Engineer: The target is a DUF2171 domain-containing protein from Streptomyces, or possibly one domain of it: MAAEQPTMLSHGKLPWPRETLVIDTVSERTGHLVGVIEERTKEGGKVVSRQAFMRPEGGGIEWDVPLERIKRVTEADKA

The starting antibody Fv, with heavy (HC) and light (LC) chains each numbered sequentially, is: VH: EVKLVESGGGLVQPGGSLKLSCATSGFTFSDFNMYWVRQNSEKRLEWVAFIRNDGSKKFYADIVKGRFTISRDNAKNTLYLQMSRLKSEDTAMYYCTRSVPSGSSGGIIFGNFYDWGQGTLVTVSA VL: DIQMTQTTSSLSASLGDRVTISCRASQDVGYFVNWYQQKPDGTVKLLIFYADILESGVPSRFSGSGSGTDYSLTISNLEQEDIATYFCQQAVSKTVTFGGGTKLEIL

Backbone model:
Amino acid sequence: MAAEQPTMLSHGKLPWPRETLVIDTVSERTGHLVGVIEERTKEGGKVVSRQAFMRPEGGGIEWDVPLERIKRVTEADKA
Amino acid sequence: EVKLVESGGGLVQPGGSLKLSCATSGFTFSDFNMYWVRQNSEKRLEWVAFIRNDGSKKFYADIVKGRFTISRDNAKNTLYLQMSRLKSEDTAMYYCTRSVPSGSSGGIIFGNFYDWGQGTLVTVSA
Amino acid sequence: DIQMTQTTSSLSASLGDRVTISCRASQDVGYFVNWYQQKPDGTVKLLIFYADILESGVPSRFSGSGSGTDYSLTISNLEQEDIATYFCQQAVSKTVTFGGGTKLEIL
Repeated sequence: MAAEQPTMLSHGKLPWPRETLVIDTVSERTGHLVGVIEERTKEGGKVVSRQAFMRPEGGGIEWDVPLERIKRVTEADKA
Repeated sequence: EVKLVESGGGLVQPGGSLKLSCATSGFTFSDFNMYWVRQNSEKRLEWVAFIRNDGSKKFYADIVKGRFTISRDNAKNTLYLQMSRLKSEDTAMYYCTRSVPSGSSGGIIFGNFYDWGQGTLVTVSA
Repeated sequence: DIQMTQTTSSLSASLGDRVTISCRASQDVGYFVNWYQQKPDGTVKLLIFYADILESGVPSRFSGSGSGTDYSLTISNLEQEDIATYFCQQAVSKTVTFGGGTKLEIL
């Protein structure tokens, strides 16, 4: 078994403006996008993960999911 | 109501040991990552240790690595900090803090300290 | 590690004033900045997270702003209960760090 490479965290680019309403396509939970945290290997700078952070509608403690799981909630999605 | 109550602080000589406890109530303890944060005599806040909600990951500030051990008992809703080989610079008010629920990342991702206890004072003096 | 600097350690103001407390990060932290209030009795509360989002129950006279390396906390219409020390904190790196604090006193 190969050992896990050391990693570092940094902020990542948001795919939409902060506070955009998004949905986690797996859990179907909605929330407002507040940030992205990116994990990269220390050697080579390879992206290991990108996590999107959302806060619940109405406030409360945020949660995160892989960035690729979230989609922007549109007018059509609410219909 | 979220409550975090630290205990176990006191006066100890250099090289000594102490074990701090943080009794929690008002939330599902096993869902949340937890931290210890301390405030020294110069009023500076310093992160000390992190433990994942299930206890599977632990991280420490460099200045306490090898001397401090964070742990939790989810059945008792209690967070612990075992401190050994204490030094004068470990003198501080130690706070228990509740952070975010664990995400899918599996590691320390984000240090938002939503709730703080009242603190317990540790004094290391000859 | 990311250093967080609050150059003003102490600040005096009058009731009703507007005050601004500054915080500078040693590198770009991408809005991952939190603000905490520590009352004289030692009680600590989260006020603002992600630079400008108010925690639930925090009065609207508190606001946060900034980007990149420069962030601030503004308190409008200062009230007696706002006597406290205010700390910024970066929430990006695995090594969480705080500013040195700004103590607010009311004349």

Analyst: Every structure and binding effect here is a computer prediction rather than a measurement.

Engineer: The first trial pairs HC Y114V with LC D28E. What happens?

Analyst: HC Tyr114, in CDR-H3, lies against target Ile61 and Glu62 and hydrogen-bonds to the latter; LC Asp28, in CDR-L1, touches target His11. The pair ranks worse. No reliable bound arrangement emerges, so the new contacts are unknown. Losing tyrosine's ring and hydroxyl may matter, but either edit could be responsible.

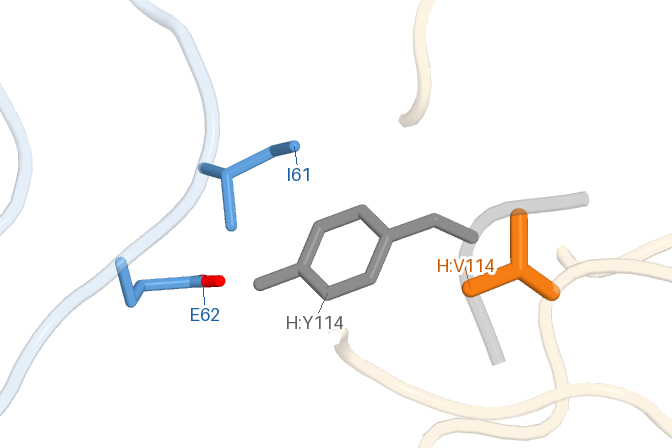
HC Y114V beside target Ile61 and Glu62, with the old side chain gray, the new one orange and target residues blue. Here and below, any dashes link polar atoms that lie close in one sampled model; the text follows the consensus of the predictions, so the two can differ.

Engineer: What about HC V100T?

Analyst: This CDR-H3 valine rests on target Ile61 and Glu62. Predicted binding is essentially unchanged, so the parent stays. Threonine only grazes Glu62, suggesting that valine's contacts contribute little here.

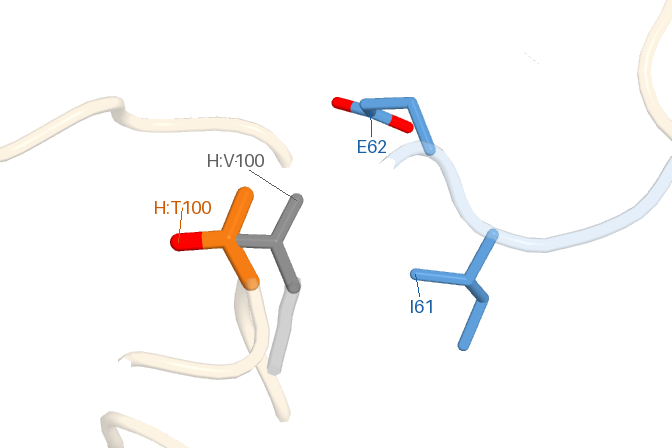
HC V100T near target Ile61 and Glu62.

Engineer: And LC Y31N with LC D52N?

Analyst: Both residues meet target Arg18: Tyr31 in CDR-L1 leans on it, and Asp52 in CDR-L2 forms a salt bridge. The edits are predicted to weaken binding. The variant's placement is too uncertain to read contacts, though neutral asparagine cannot preserve a salt bridge, which may contribute.

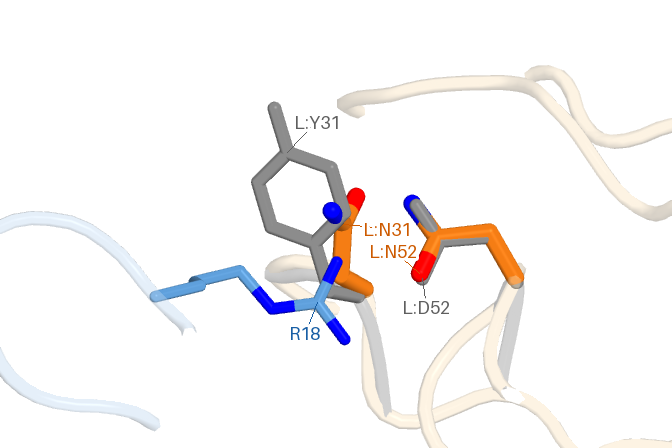
LC Y31N and D52N near target Arg18, with the variant laid onto the parent's pose.

Engineer: How does LC V92P fare?

Analyst: Val92, in CDR-L3, sits against target Ser10. The variant ranks about level with the parent, which stays. Proline just brushes target Leu9 and Ser10, and a few other LC contacts slip, apparently at little cost.

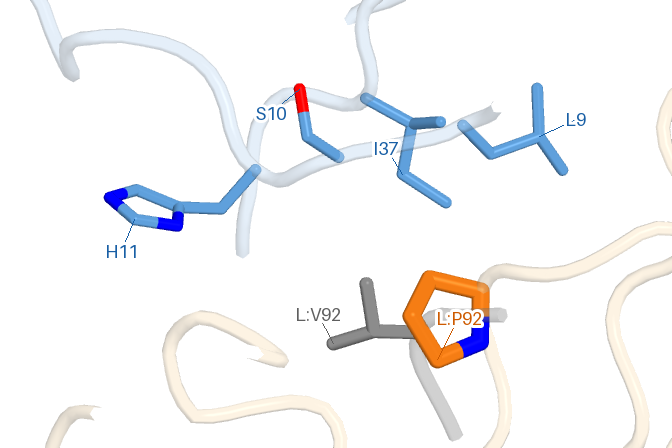
LC V92P with target Leu9, Ser10, His11 and Ile37.

Engineer: Suppose HC P101R and HC F110L go in together?

Analyst: Within CDR-H3, Pro101 touches target Ile61, while Phe110 covers target Phe53 and Glu62. This pair is predicted to strengthen binding greatly and becomes the parent. Arg101 extends along target Ile61, Glu62 and Trp63, hydrogen-bonding to Ile61's backbone and, through its own backbone, to Glu62's. Leu110 keeps the Phe53 contact. Arginine offers reach and a backbone NH that proline lacks, a plausible explanation, although neither edit is tested alone.

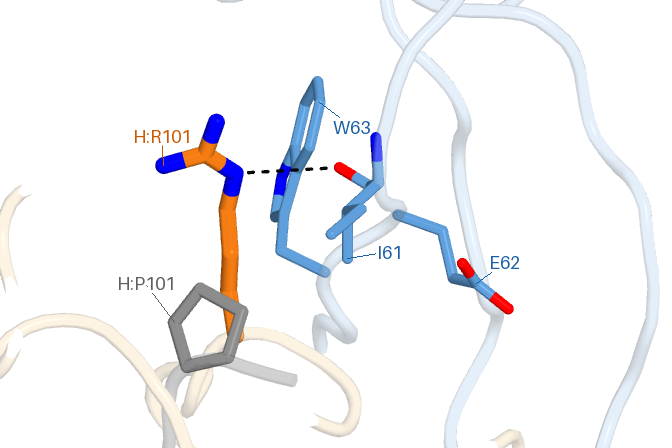
HC P101R with target Ile61, Glu62 and Trp63.

Engineer: What do HC F32L and LC Y50P do?

Analyst: HC Phe32, in CDR-H1, contacts target Ile61. LC Tyr50, in CDR-L2, touches target Val34 and Glu62, hydrogen-bonds to Glu62, and bonds through its backbone to target Arg18. The combination ranks worse. Leucine still reaches Ile61, but proline gives up Glu62, and HC Arg101 leaves target Trp63. Those losses may outweigh the hydrogen bonds gained elsewhere.

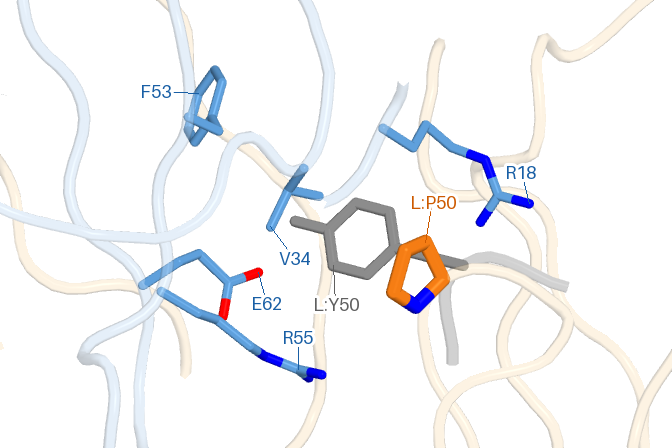
LC Y50P among target Arg18, Val34, Phe53, Arg55 and Glu62.

Engineer: What does HC V100T do in this parent?

Analyst: Here the valine lies against target Glu62 alone. The edit ranks better and is carried forward. Threonine keeps that contact, and its hydroxyl may suit the acidic neighbor, but no new bond accounts for the gain. Its earlier neutral result suggests the surrounding loop matters.

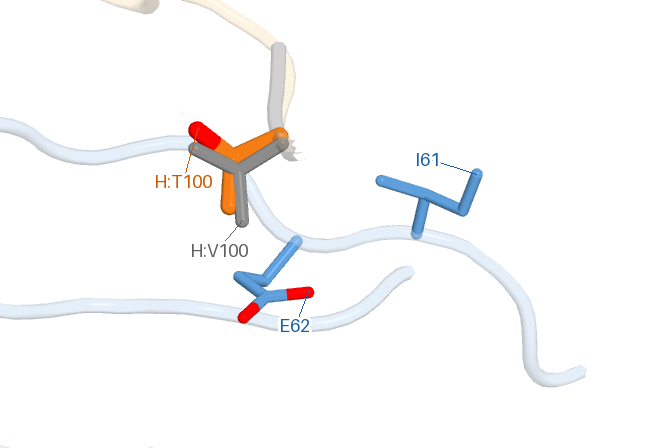
HC V100T near target Ile61 and Glu62.

Engineer: How about LC Y31E plus LC F32Q?

Analyst: Tyr31 leans on target Arg18, and its CDR-L1 neighbor Phe32 spans target His11, Gly35, Val36 and Ile37. Predicted binding weakens sharply. Glu31 only skims His11, Gln32 retains just Ile37, and HC Arg101 loses its hold on target Ile61. Removing both rings may shift the whole interface, though this trial cannot separate their effects.

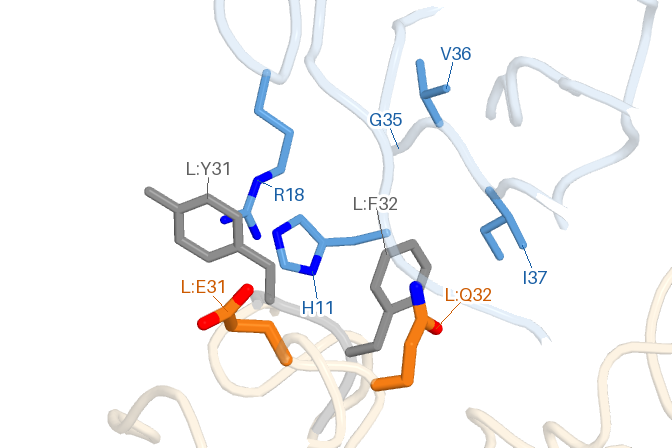
LC F32Q and Y31E with target His11, Arg18, Gly35, Val36 and Ile37.

Engineer: And LC V92P in the present parent?

Analyst: Val92 now nestles against target Ser10, His11 and Ile37. This time the edit ranks worse. Proline keeps only Ile37. Valine has more contacts to lose than before, which could explain why the same edit was tolerated earlier.

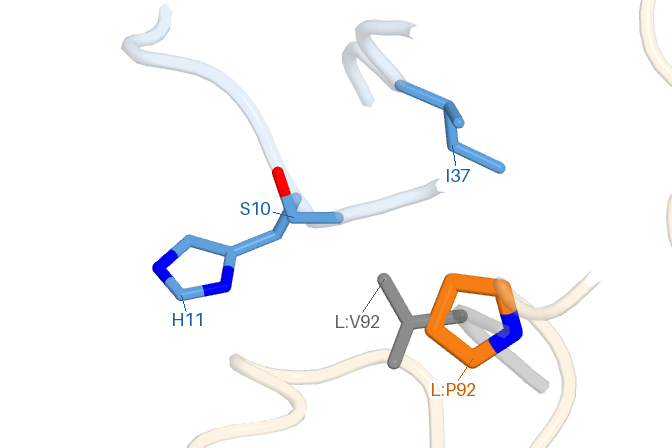
LC V92P beside target Ser10, His11 and Ile37.

Engineer: What about LC F32Q alone?

Analyst: The ring covers target His11 and the strand from Gly35 to Ile37. Replacing it ranks far worse. Again glutamine reaches only Ile37, and HC Arg101 lets go of target Ile61. This edit suffices for a large predicted loss, probably because a flexible, polar side chain cannot replace a broad hydrophobic face.

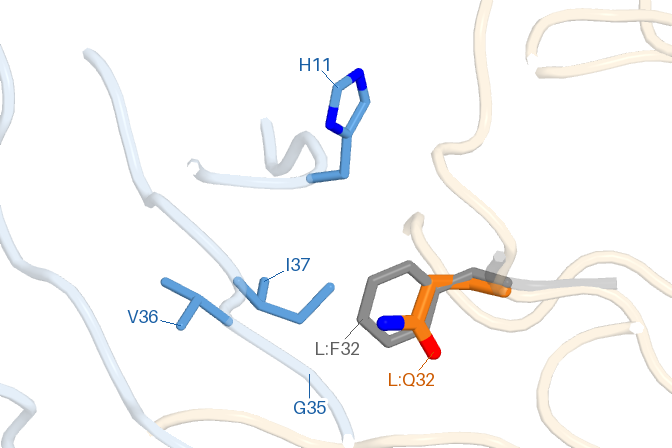
LC F32Q with target His11, Gly35, Val36 and Ile37.

Engineer: Where does LC T95P land?

Analyst: Thr95, in CDR-L3, has no lasting contact with the target. The edit is predicted to weaken binding substantially. Proline makes none either, yet HC Thr100 and Arg101 stop packing on target Glu62. Proline may distort CDR-L3 and disturb neighboring loops, but direct contacts offer no explanation.

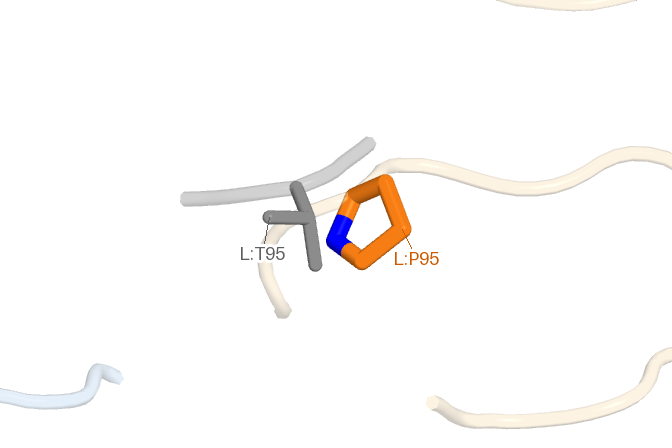
LC T95P, with no target residue close enough to draw.

Engineer: And HC F113L together with LC T95P?

Analyst: Neither HC Phe113, in CDR-H3, nor LC Thr95 touches the target consistently. The pair ranks far worse. Both replacements also stay clear, while LC Lys94 loses its hydrogen bond to target Thr7 and other LC contacts fade. Since T95P does comparable harm alone, F113L's own effect remains unclear.

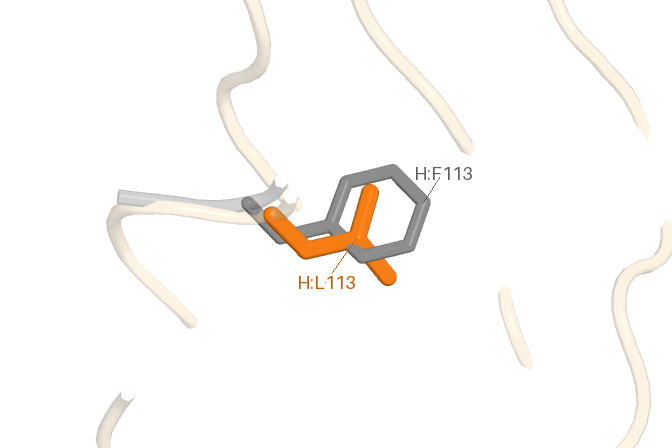
HC F113L, with no target residue close enough to draw.

Engineer: What comes of HC S99M?

Analyst: This small CDR-H3 residue only grazes target Ile61. A large drop in binding is predicted. Methionine makes no closer contact, while HC Thr100 loses target Glu62 and HC Arg101 loses Ile61. The extra bulk probably displaces the loop.

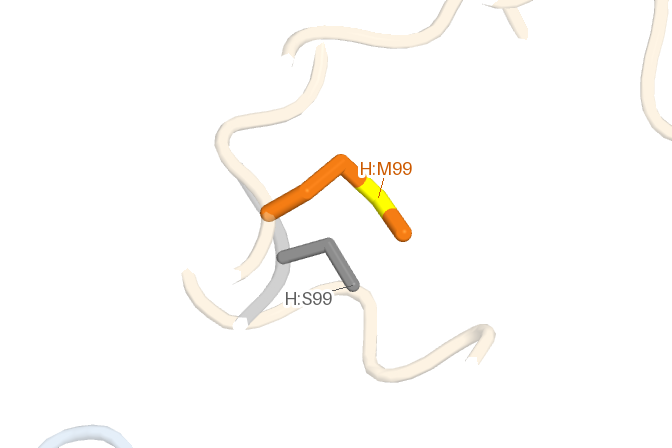
HC S99M, with no target residue close enough to draw.

Engineer: How do HC T100Y and LC Y50I compare with the parent?

Analyst: HC Thr100 rests on target Glu62. LC Tyr50 hydrogen-bonds to it, besides touching target Val34 and bonding to Arg18. The variant ranks much worse. HC Tyr100 gains contacts with target Phe53, Trp63 and Asp64, including hydrogen bonds to Asp64, but HC Arg101 loses its bonds to the target backbone. LC Ile50 cannot hydrogen-bond to Glu62, and LC Asp52 ends up near the like-charged target Glu19. The new contacts seem to displace more useful ones, though the blame cannot be divided.

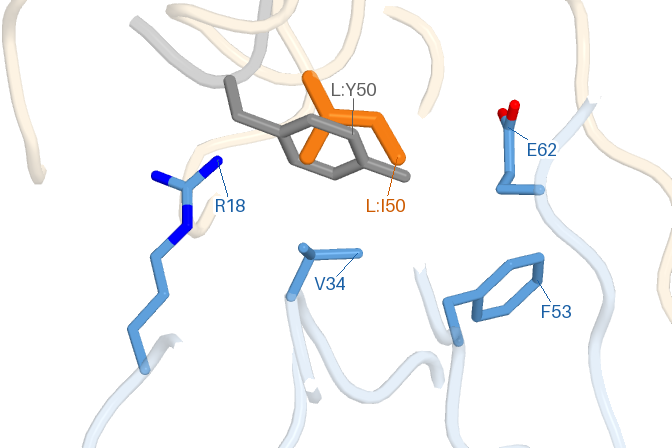
LC Y50I with target Arg18, Val34, Phe53 and Glu62.

Engineer: What about HC G107T with LC Y31E?

Analyst: HC Gly107, in CDR-H3, lightly brushes target Gln51 and Asp64; LC Tyr31 leans on target Arg18. Together the edits are predicted to strengthen binding, and both are kept. Thr107 hydrogen-bonds to target Glu39, adjacent HC Ile108 gains target Glu38 and Glu39, and Glu31 forms a salt bridge with Arg18. Either edit could drive the gain. The bridge is absent when Y31E accompanies F32Q, so it may need LC Phe32 in place.

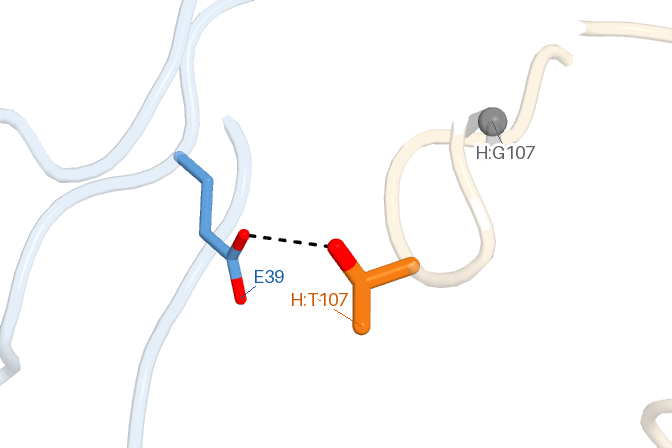
HC G107T near target Glu39, with the old binder laid onto the new pose.

Engineer: Which design is best overall?

Analyst: That one, carrying HC V100T, P101R, G107T and F110L with LC Y31E. It ranks far better than the start, and its interface is predicted with confidence: VH: EVKLVESGGGLVQPGGSLKLSCATSGFTFSDFNMYWVRQNSEKRLEWVAFIRNDGSKKFYADIVKGRFTISRDNAKNTLYLQMSRLKSEDTAMYYCTRSTRSGSSGTIILGNFYDWGQGTLVTVSA VL: DIQMTQTTSSLSASLGDRVTISCRASQDVGEFVNWYQQKPDGTVKLLIFYADILESGVPSRFSGSGSGTDYSLTISNLEQEDIATYFCQQAVSKTVTFGGGTKLEIL

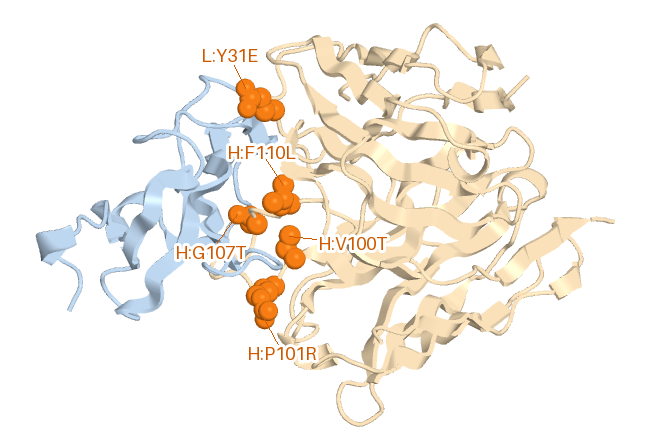
The whole final complex, with the target pale blue, the binder pale orange and side chains that differ from the start as orange spheres.

Engineer: What does this target want from a binder?

Analyst: The predictions favor a CDR-H3 that follows target Ile61 to Trp63, with arginine at HC 101 bonding to the backbone, small residues at HC 99 and 100, and HC Tyr114 bonding to Glu62. Hydrophobic HC Ile108 and Leu110 cover target Ile37 and Phe53, while polar HC Ser104 and Thr107 meet target Gln51 and Glu39.

On the LC, they favor an aromatic ring at 32 and valine at 92 against target His11 and Ile37, tyrosine at 50 by target Val34 and Glu62, and acidic residues at 31 and 52 around target Arg18. Several of these preferences rest on paired edits or modelled contacts alone.

They disfavor glutamine at LC 32, proline at LC 95 or, in the improved interface, LC 92, and bulk at HC 99 and possibly 100. Even residues that hardly touch the target need care, since they may position the ones that do.